# Editing a nanobody against a Treponema CheW-like protein

The starting design was a nanobody (VHH) modelled against a CheW-like domain-containing protein from Treponema. Every structure and outcome here was computed, and none was measured.

Target sequence: MLENKQTQDSYFSFKLSSVMFSLPVKYVREVFEFEKITPIPNSLAYLKGVMNVRGNVVSIADFRMLFGFECSDDLKGTQIIIMEIPRAGGEKPFPLGIIADSVDVVSPLNLISAESKAYGITEDKAKFVSAVARRDDEFILVLNPEKILEFIESDVSRAVDLLALGRQI

Starting nanobody: QVQLVESGGGLVQSGDSLRLSCTASGRTQFIKSMGWYRQAPGKRRELVADIKRSGKTNYADSVKGRFTISRDNTKDTVYLQMNSLKPEDTAVYYCNAKSLIGGAEYWGKGTQVTVSS

Predicted complex (target, then binder):
Amino acid sequence: MLENKQTQDSYFSFKLSSVMFSLPVKYVREVFEFEKITPIPNSLAYLKGVMNVRGNVVSIADFRMLFGFECSDDLKGTQIIIMEIPRAGGEKPFPLGIIADSVDVVSPLNLISAESKAYGITEDKAKFVSAVARRDDEFILVLNPEKILEFIESDVSRAVDLLALGRQI
Amino acid sequence: QVQLVESGGGLVQSGDSLRLSCTASGRTQFIKSMGWYRQAPGKRRELVADIKRSGKTNYADSVKGRFTISRDNTKDTVYLQMNSLKPEDTAVYYCNAKSLIGGAEYWGKGTQVTVSS
């Protein structure tokens, strides 16, 4: 959502490290409390593993690592947000899980800016943030999951293909 | 916002079985657990069983081995299979859902289970 007057969509807010993020709730399929994921050996650090979600293998990415935030390797107490992300030209949405330190609320947001670099996001990662919103005394960074997927999809697909070949699971 | 609808209550005899169901609607993707509480006349409401989205279950000691909670493939309907029912199981059974968002809890209207001796 890019315009303030058109922010009638509901947004799901959550924390990555100490930074409040959100995304349109339409992308969210399910949220799990973390219990266990199957690691992917020799994968990129932000690709923490996979989960079986109703018979489908879903990759779990740690966006805290993707954004370069400090984070513990211990995932106890985190939540896993399962998204279905539309793809350009594709019919099936792409399933992706992400790790959040905590979940907050679903609410409308007042979008105030498209600039994100002042909030601890490096210039090369600013493209993954589509807007900034303000709620009370805090700022909320609105993710662009489709832009993130464009960036990571080949890495995620390759990791899943390796598991399907029986090398990892 | 989540709405819960129970069904399956009734009058049965001691030793019989009964199956309760509860269907959730609304913002169900944020429900972290669903379960059943019961309240007998003159007693406070107590947990019977719950099931997390992961499938992990928890039971009150008084029903372990007799009751089984489960969930359908959509994760929007939970079931309580109640076997070897006793008169002490007589209560109104309430469906409960706990949300990851804001600590919200949602309750059904309840369904009566009566176990005669």

Residues are numbered sequentially along each chain, not by an antibody scheme.

The nanobody sat mostly on target strands. In its CDR1, Phe30 lay against a hydrophobic patch formed by target Phe12, Val25, Val28, Val31 and Val106. Binder Gln29 made a backbone-to-backbone hydrogen bond with target Val31, and binder Arg27 rested on target Val106.

In CDR2, Arg53 lay across target Glu30 and Phe32, while binder Ser54 hydrogen-bonded to target Glu35. From CDR3, Leu100 met target Val31 and Glu33, and binder Ile101 met target Phe12 and Val105.

## 1. I101L

The first design replaced binder Ile101, which touched target Phe12 and Val105, with its isomer leucine. The edit was predicted to improve binding and was carried forward. Leu101 kept both contacts and also reached target Val106. Moving the branch point farther from the backbone probably let the side chain fit this hydrophobic surface more closely.

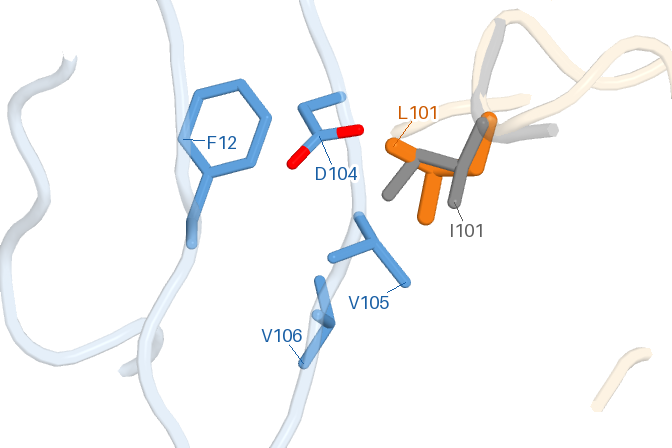
I101L with target Phe12, Asp104, Val105 and Val106, showing the old side chain in gray, the new one in orange and target residues in blue. In every panel, a dashed line is a polar contact in that particular model; the text goes by what most predictions agree on, which may be fewer bonds.

## 2. Q29R

Arginine replaced CDR1 Gln29, which lay against target Arg29 and shared a backbone hydrogen bond with target Val31. Predicted affinity was much lower than for the running best, so glutamine stayed. The variant could not be placed reliably on the target. A longer, positive side chain may have been hard to accommodate beside the target's arginine.

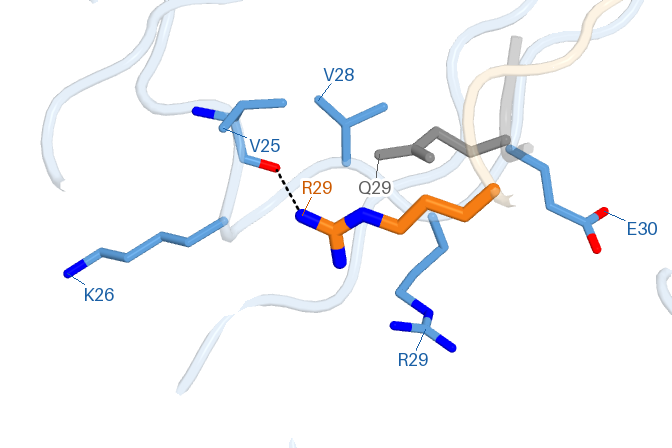
Q29R with target Val25, Lys26, Val28, Arg29 and Glu30.

## 3. R53N

Binder Arg53, which rested on target Glu30 and Phe32 and formed a salt bridge with the glutamate, became asparagine. This was predicted to strengthen binding, and the design became the running best.

Asn53 kept the Phe32 contact and hydrogen-bonded to the backbone of target Val31. Elsewhere, binder Lys75 met target Glu30 and Arg54, binder Arg71 approached the like-charged Arg54, and binder Ser54 lost its bond to target Glu35. A short amide bonded to the target backbone may have been worth more than the salt bridge, though the wider shifts could also have contributed.

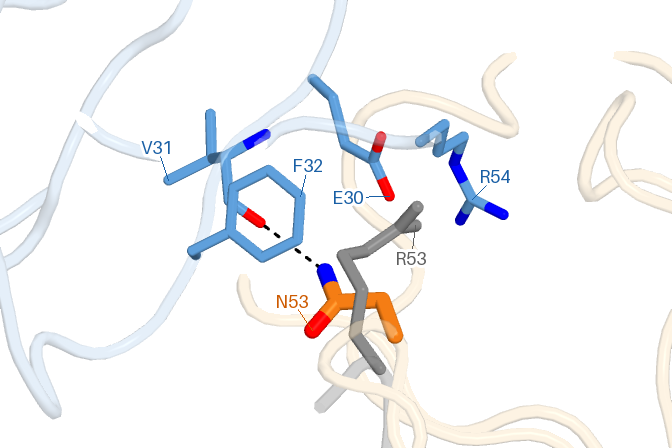
R53N with target Glu30, Val31, Phe32 and Arg54.

## 4. Q29W

This design put tryptophan in place of binder Gln29, whose backbone paired with that of target Val31. It was predicted to impair binding severely and was dropped. No dependable bound arrangement emerged. The bulky indole might have disturbed the loop shape needed for backbone pairing.

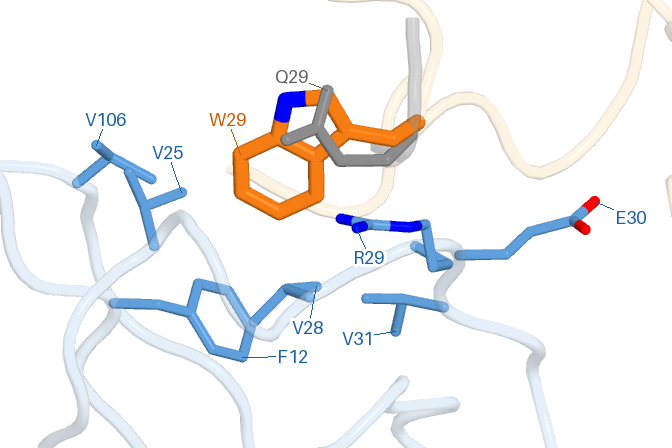
Q29W with target Phe12, Val25, Val28, Arg29, Glu30, Val31 and Val106.

## 5. Q29Y

Binder Gln29, the backbone partner of target Val31, was next changed to tyrosine. Predicted affinity was far lower, and the running best stood. The binding position was again uncertain. Arginine, tryptophan and tyrosine are all larger than glutamine, which suggested a problem of size more than charge, although no contacts were available to confirm it.

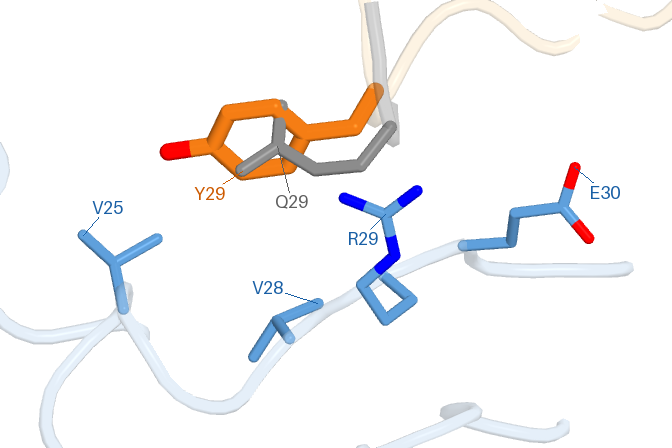
Q29Y with target Val25, Val28, Arg29 and Glu30.

## 6. N53G

Glycine replaced binder Asn53, which bonded to the backbone of target Val31 and leaned on Phe32. The edit was predicted to be very harmful and was not kept. Gly53 only grazed target Glu30 and Phe32, and binder Leu101 lost contact with target Phe12 and Val106. The asparagine side chain therefore seemed to help seat the nanobody well beyond CDR2.

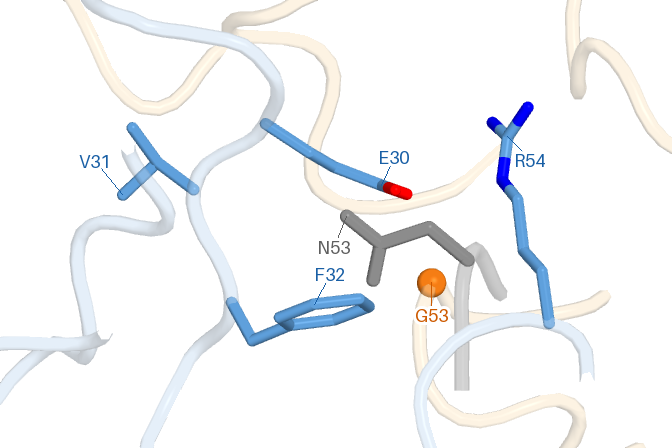
N53G with target Glu30, Val31, Phe32 and Arg54.

## 7. L101F

Binder Leu101, lying on target Phe12, Val105 and Val106, became phenylalanine. This was predicted to weaken binding greatly, so leucine remained. The ring kept those partners and added target Asp104, but binder Leu100 lost its contact with target Glu33. The larger, more rigid side chain may have fitted only by displacing its neighbour in the loop.

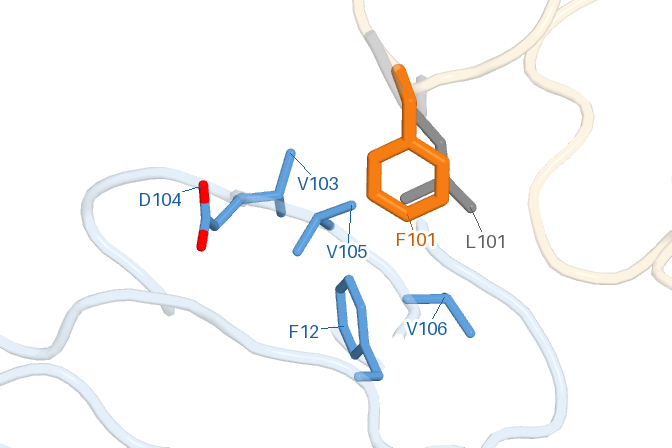
L101F with target Phe12, Val103, Asp104, Val105 and Val106.

## 8. K32D

Aspartate replaced CDR1 Lys32, which made only glancing contact with target Glu33. Predicted affinity fell sharply, and the edit was discarded. There was no trustworthy bound model to inspect. Reversing the charge so near a target glutamate plausibly turned attraction into repulsion.

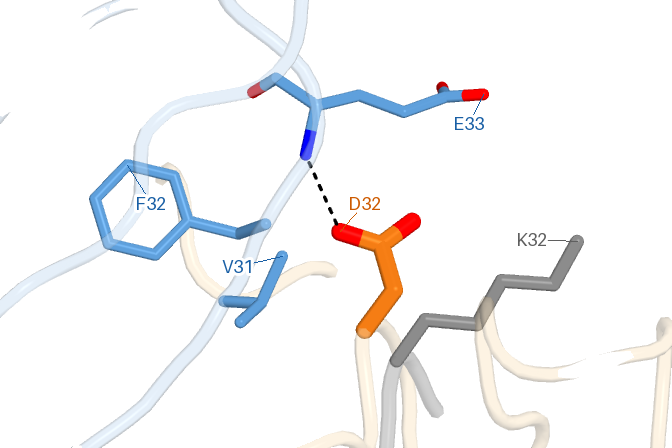
K32D with target Val31, Phe32 and Glu33.

## 9. G102K

In CDR3, Gly102 just brushed target Asp104, and this design changed it to lysine. The edit was predicted to be helpful and joined the running best. Lys102 still hardly touched Asp104, while binder Asn53 gained a backbone hydrogen bond to target Arg54. The local contacts did not explain the gain; longer-range attraction to the aspartate or a less flexible loop might have contributed.

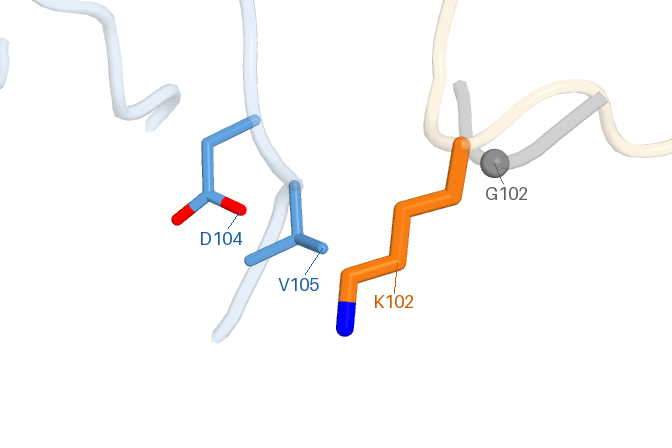
G102K with target Asp104 and Val105.

## 10. F30D

Binder Phe30, nestled among target Phe12, Val25, Val28, Val31 and Val106, was changed to aspartate. The edit was predicted to impair binding heavily and was rejected. The variant had no well-defined position on the target. It probably suffered both from losing the ring's packing and from bringing a charge to a nonpolar patch.

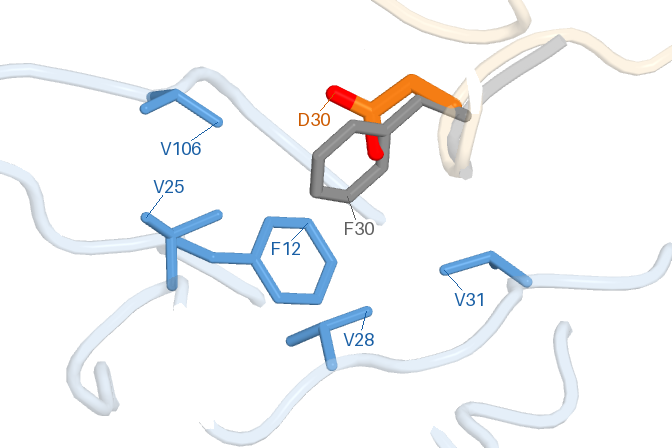
F30D laid onto the earlier design's pose, with target Phe12, Val25, Val28, Val31 and Val106.

## 11. K56S

Serine replaced CDR2 Lys56, which was in marginal contact with target Glu35. The change was predicted to be harmless, leaving affinity about the same, and the running best kept its lysine. Ser56 likewise only skimmed Glu35, suggesting that this peripheral position contributed little with either side chain.

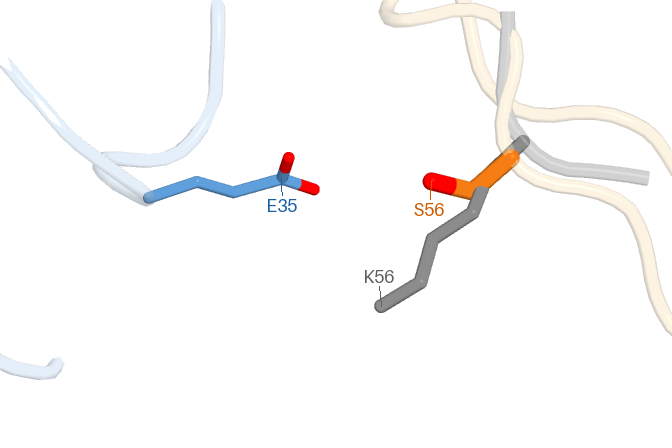
K56S with target Glu35.

## 12. K32I

Binder Lys32, lightly touching target Glu33, was changed to isoleucine. Predicted affinity was much lower, and lysine was retained.

Ile32 settled against Glu33, while binder Leu100 left that residue for target Gln79 and Val103. Target Arg54 lost its backbone hydrogen bond with binder Asn53 and its proximity to binder Arg71. Both aspartate and isoleucine removed a positive charge near Glu33, so that charge probably mattered more than the faint contact implied.

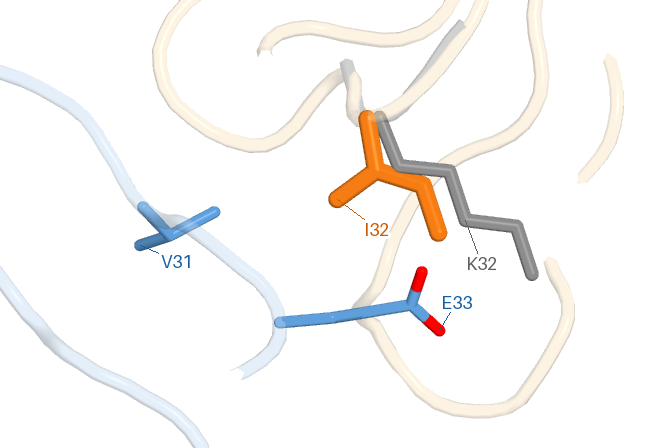
K32I with target Val31 and Glu33.

## 13. L101V

This design shortened binder Leu101, which spanned target Phe12, Val105 and Val106, to valine. It was predicted to weaken binding and was set aside. Val101 touched only target Val105, apparently lacking the reach to cover the rest of the patch.

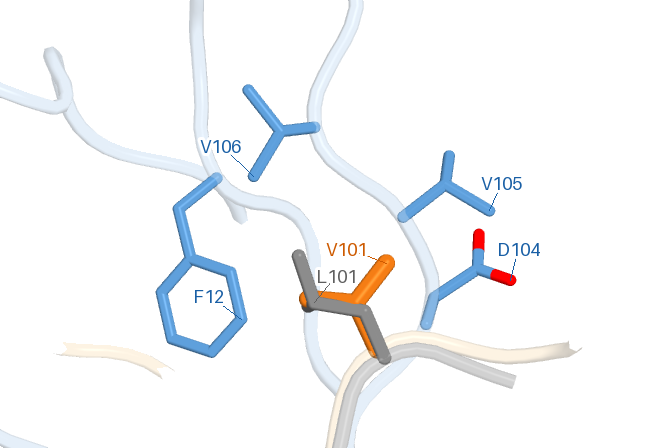
L101V with target Phe12, Asp104, Val105 and Val106.

## 14. N53R

Binder Asn53, which touched target Phe32 and hydrogen-bonded with Val31 and Arg54, was returned to the original arginine. The reversal was predicted to be strongly harmful, so asparagine stayed.

Arg53 kept the Phe32 contact and recovered the salt bridge to target Glu30, but lost the hydrogen bonds and came near the positive target Arg54. Binder Arg71 was no longer close to Arg54, and binder Gln29 gained contact with target Arg29. As in design 3, bonding to the target backbone appeared to count for more than the ion pair.

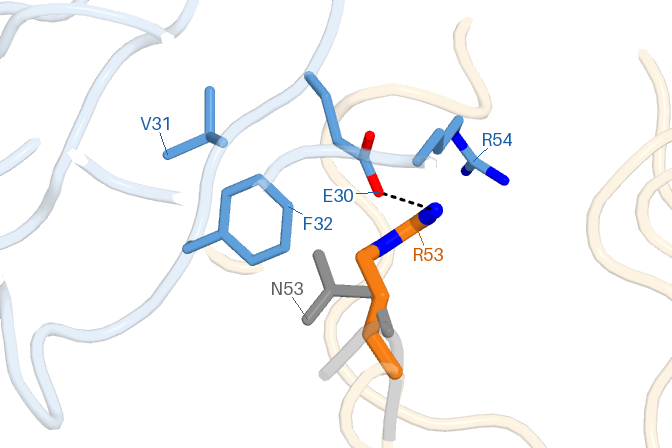
N53R with target Glu30, Val31, Phe32 and Arg54.

## 15. L100F

Phenylalanine replaced CDR3 Leu100, which sat on target Val31 and Glu33. Predicted affinity was higher, making this design the running best. Phe100 held both contacts and extended to target Phe32 and Gln79. This site seemed to have room for a broad, flat ring that covered more surface than leucine.

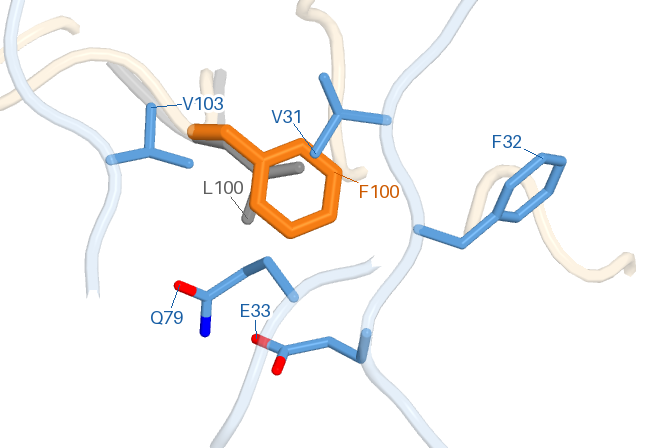
L100F with target Val31, Phe32, Glu33, Gln79 and Val103.

## 16. F100R

Binder Phe100, in contact with target Val31, Phe32, Glu33 and Gln79, became arginine. This was predicted to weaken binding substantially, and the ring was kept.

Arg100 lay along target Val31, Phe32 and Glu33 and bonded to the Val31 backbone, but missed Gln79. Binder Asn53 lost hydrogen bonds to that same backbone and to target Glu30, and binder Lys32 lost the salt bridge it had by then formed with Glu33. The arginine may have competed with these binder residues for their partners.

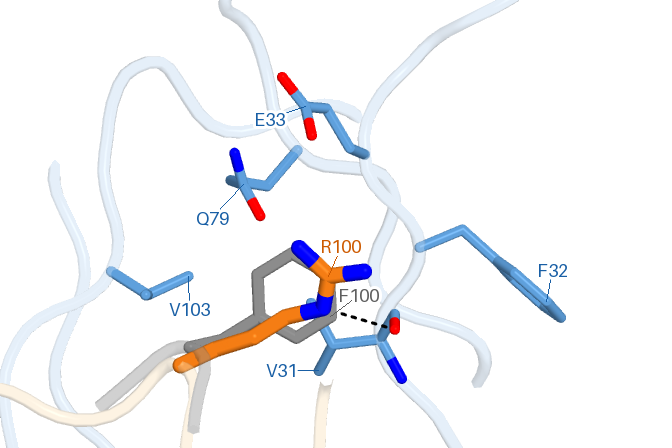
F100R with target Val31, Phe32, Glu33, Gln79 and Val103.

## 17. L101R

Arginine took the place of binder Leu101, which covered target Phe12, Val105 and Val106. Predicted affinity dropped steeply, leaving the running best unchanged. Arg101 kept only the Val106 contact. Binder Lys102 no longer rested on target Asp104, although binder Phe100 gained target Val103. A charged side chain was probably a poor match for the nonpolar surface under leucine.

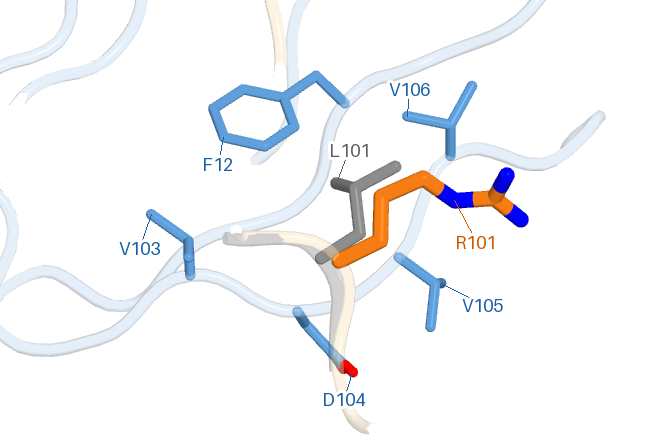
L101R with target Phe12, Val103, Asp104, Val105 and Val106.

## 18. F30W

Binder Phe30, set against target Phe12, Val25, Val28, Val31 and Val106, was enlarged to tryptophan. The edit was predicted to impair binding and was not adopted. Trp30 stayed on the patch but lost Val31. Binder Arg27 also lost a hydrogen bond to target Ser10, while binder Lys56 gained a salt bridge with target Glu35. The indole likely suited the patch in chemistry but less well in shape.

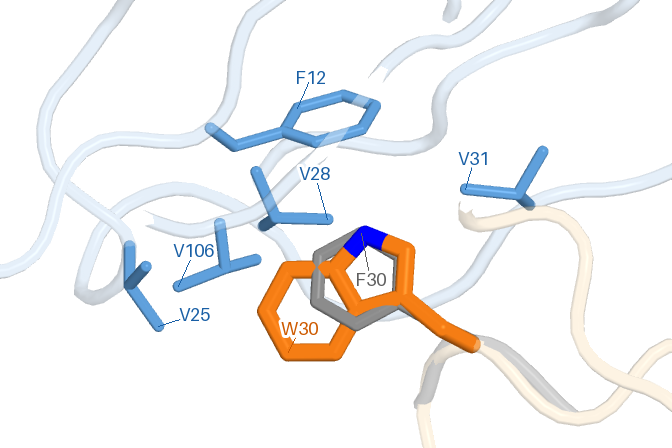
F30W with target Phe12, Val25, Val28, Val31 and Val106.

## The final design

The best overall was design 15, which carried R53N/L100F/I101L/G102K. Its predicted affinity was far higher than that of the starting nanobody, and its interface was modelled with confidence.

Final sequence: QVQLVESGGGLVQSGDSLRLSCTASGRTQFIKSMGWYRQAPGKRRELVADIKNSGKTNYADSVKGRFTISRDNTKDTVYLQMNSLKPEDTAVYYCNAKSFLKGAEYWGKGTQVTVSS

In this model, binder Lys102 rested on target Asp104 and paired with its backbone, as binder Gln29 did with the backbone of target Val31. Framework Asn73 touched target Arg54, and the like charge of binder Arg71 remained close by.

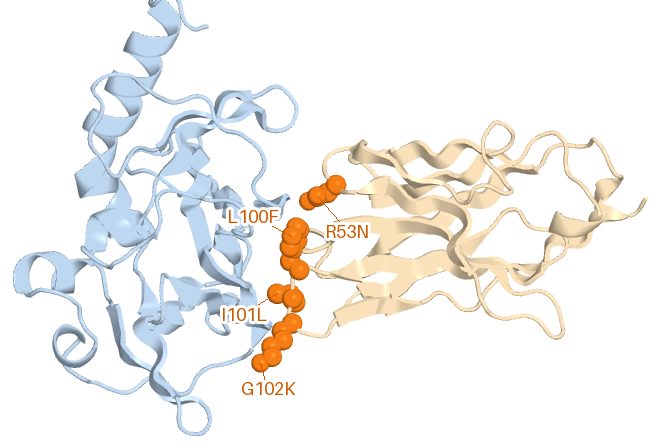
The final complex, with the target in pale blue, the binder in pale orange and side chains that differ from the start as orange spheres.

## What this target wants from a binder

The predictions favored closely fitted hydrophobic side chains at binder positions 30, 100 and 101. Phenylalanine suited position 30, against target Phe12 and the nearby valines, and position 100, across target Val31 to Glu33 and Gln79. At position 101, on target Phe12, Val105 and Val106, leucine was preferred to isoleucine, valine and phenylalanine.

Around this core, they favored a short amide at binder position 53, able to hydrogen-bond to the target Val31 backbone and to Glu30. They also favored binder Gln29, along with lysines at positions 32 and 102 facing target Glu33 and Asp104. Binder position 56 accepted lysine or serine.

The choices predicted to weaken binding were charged side chains at the hydrophobic positions, larger residues at 29, oversized rings at 30 or 101, a shortened side chain at 101, arginine or glycine at 53, and loss of the positive charge at 32. A new contact or salt bridge was often not enough when the same edit disturbed existing ones.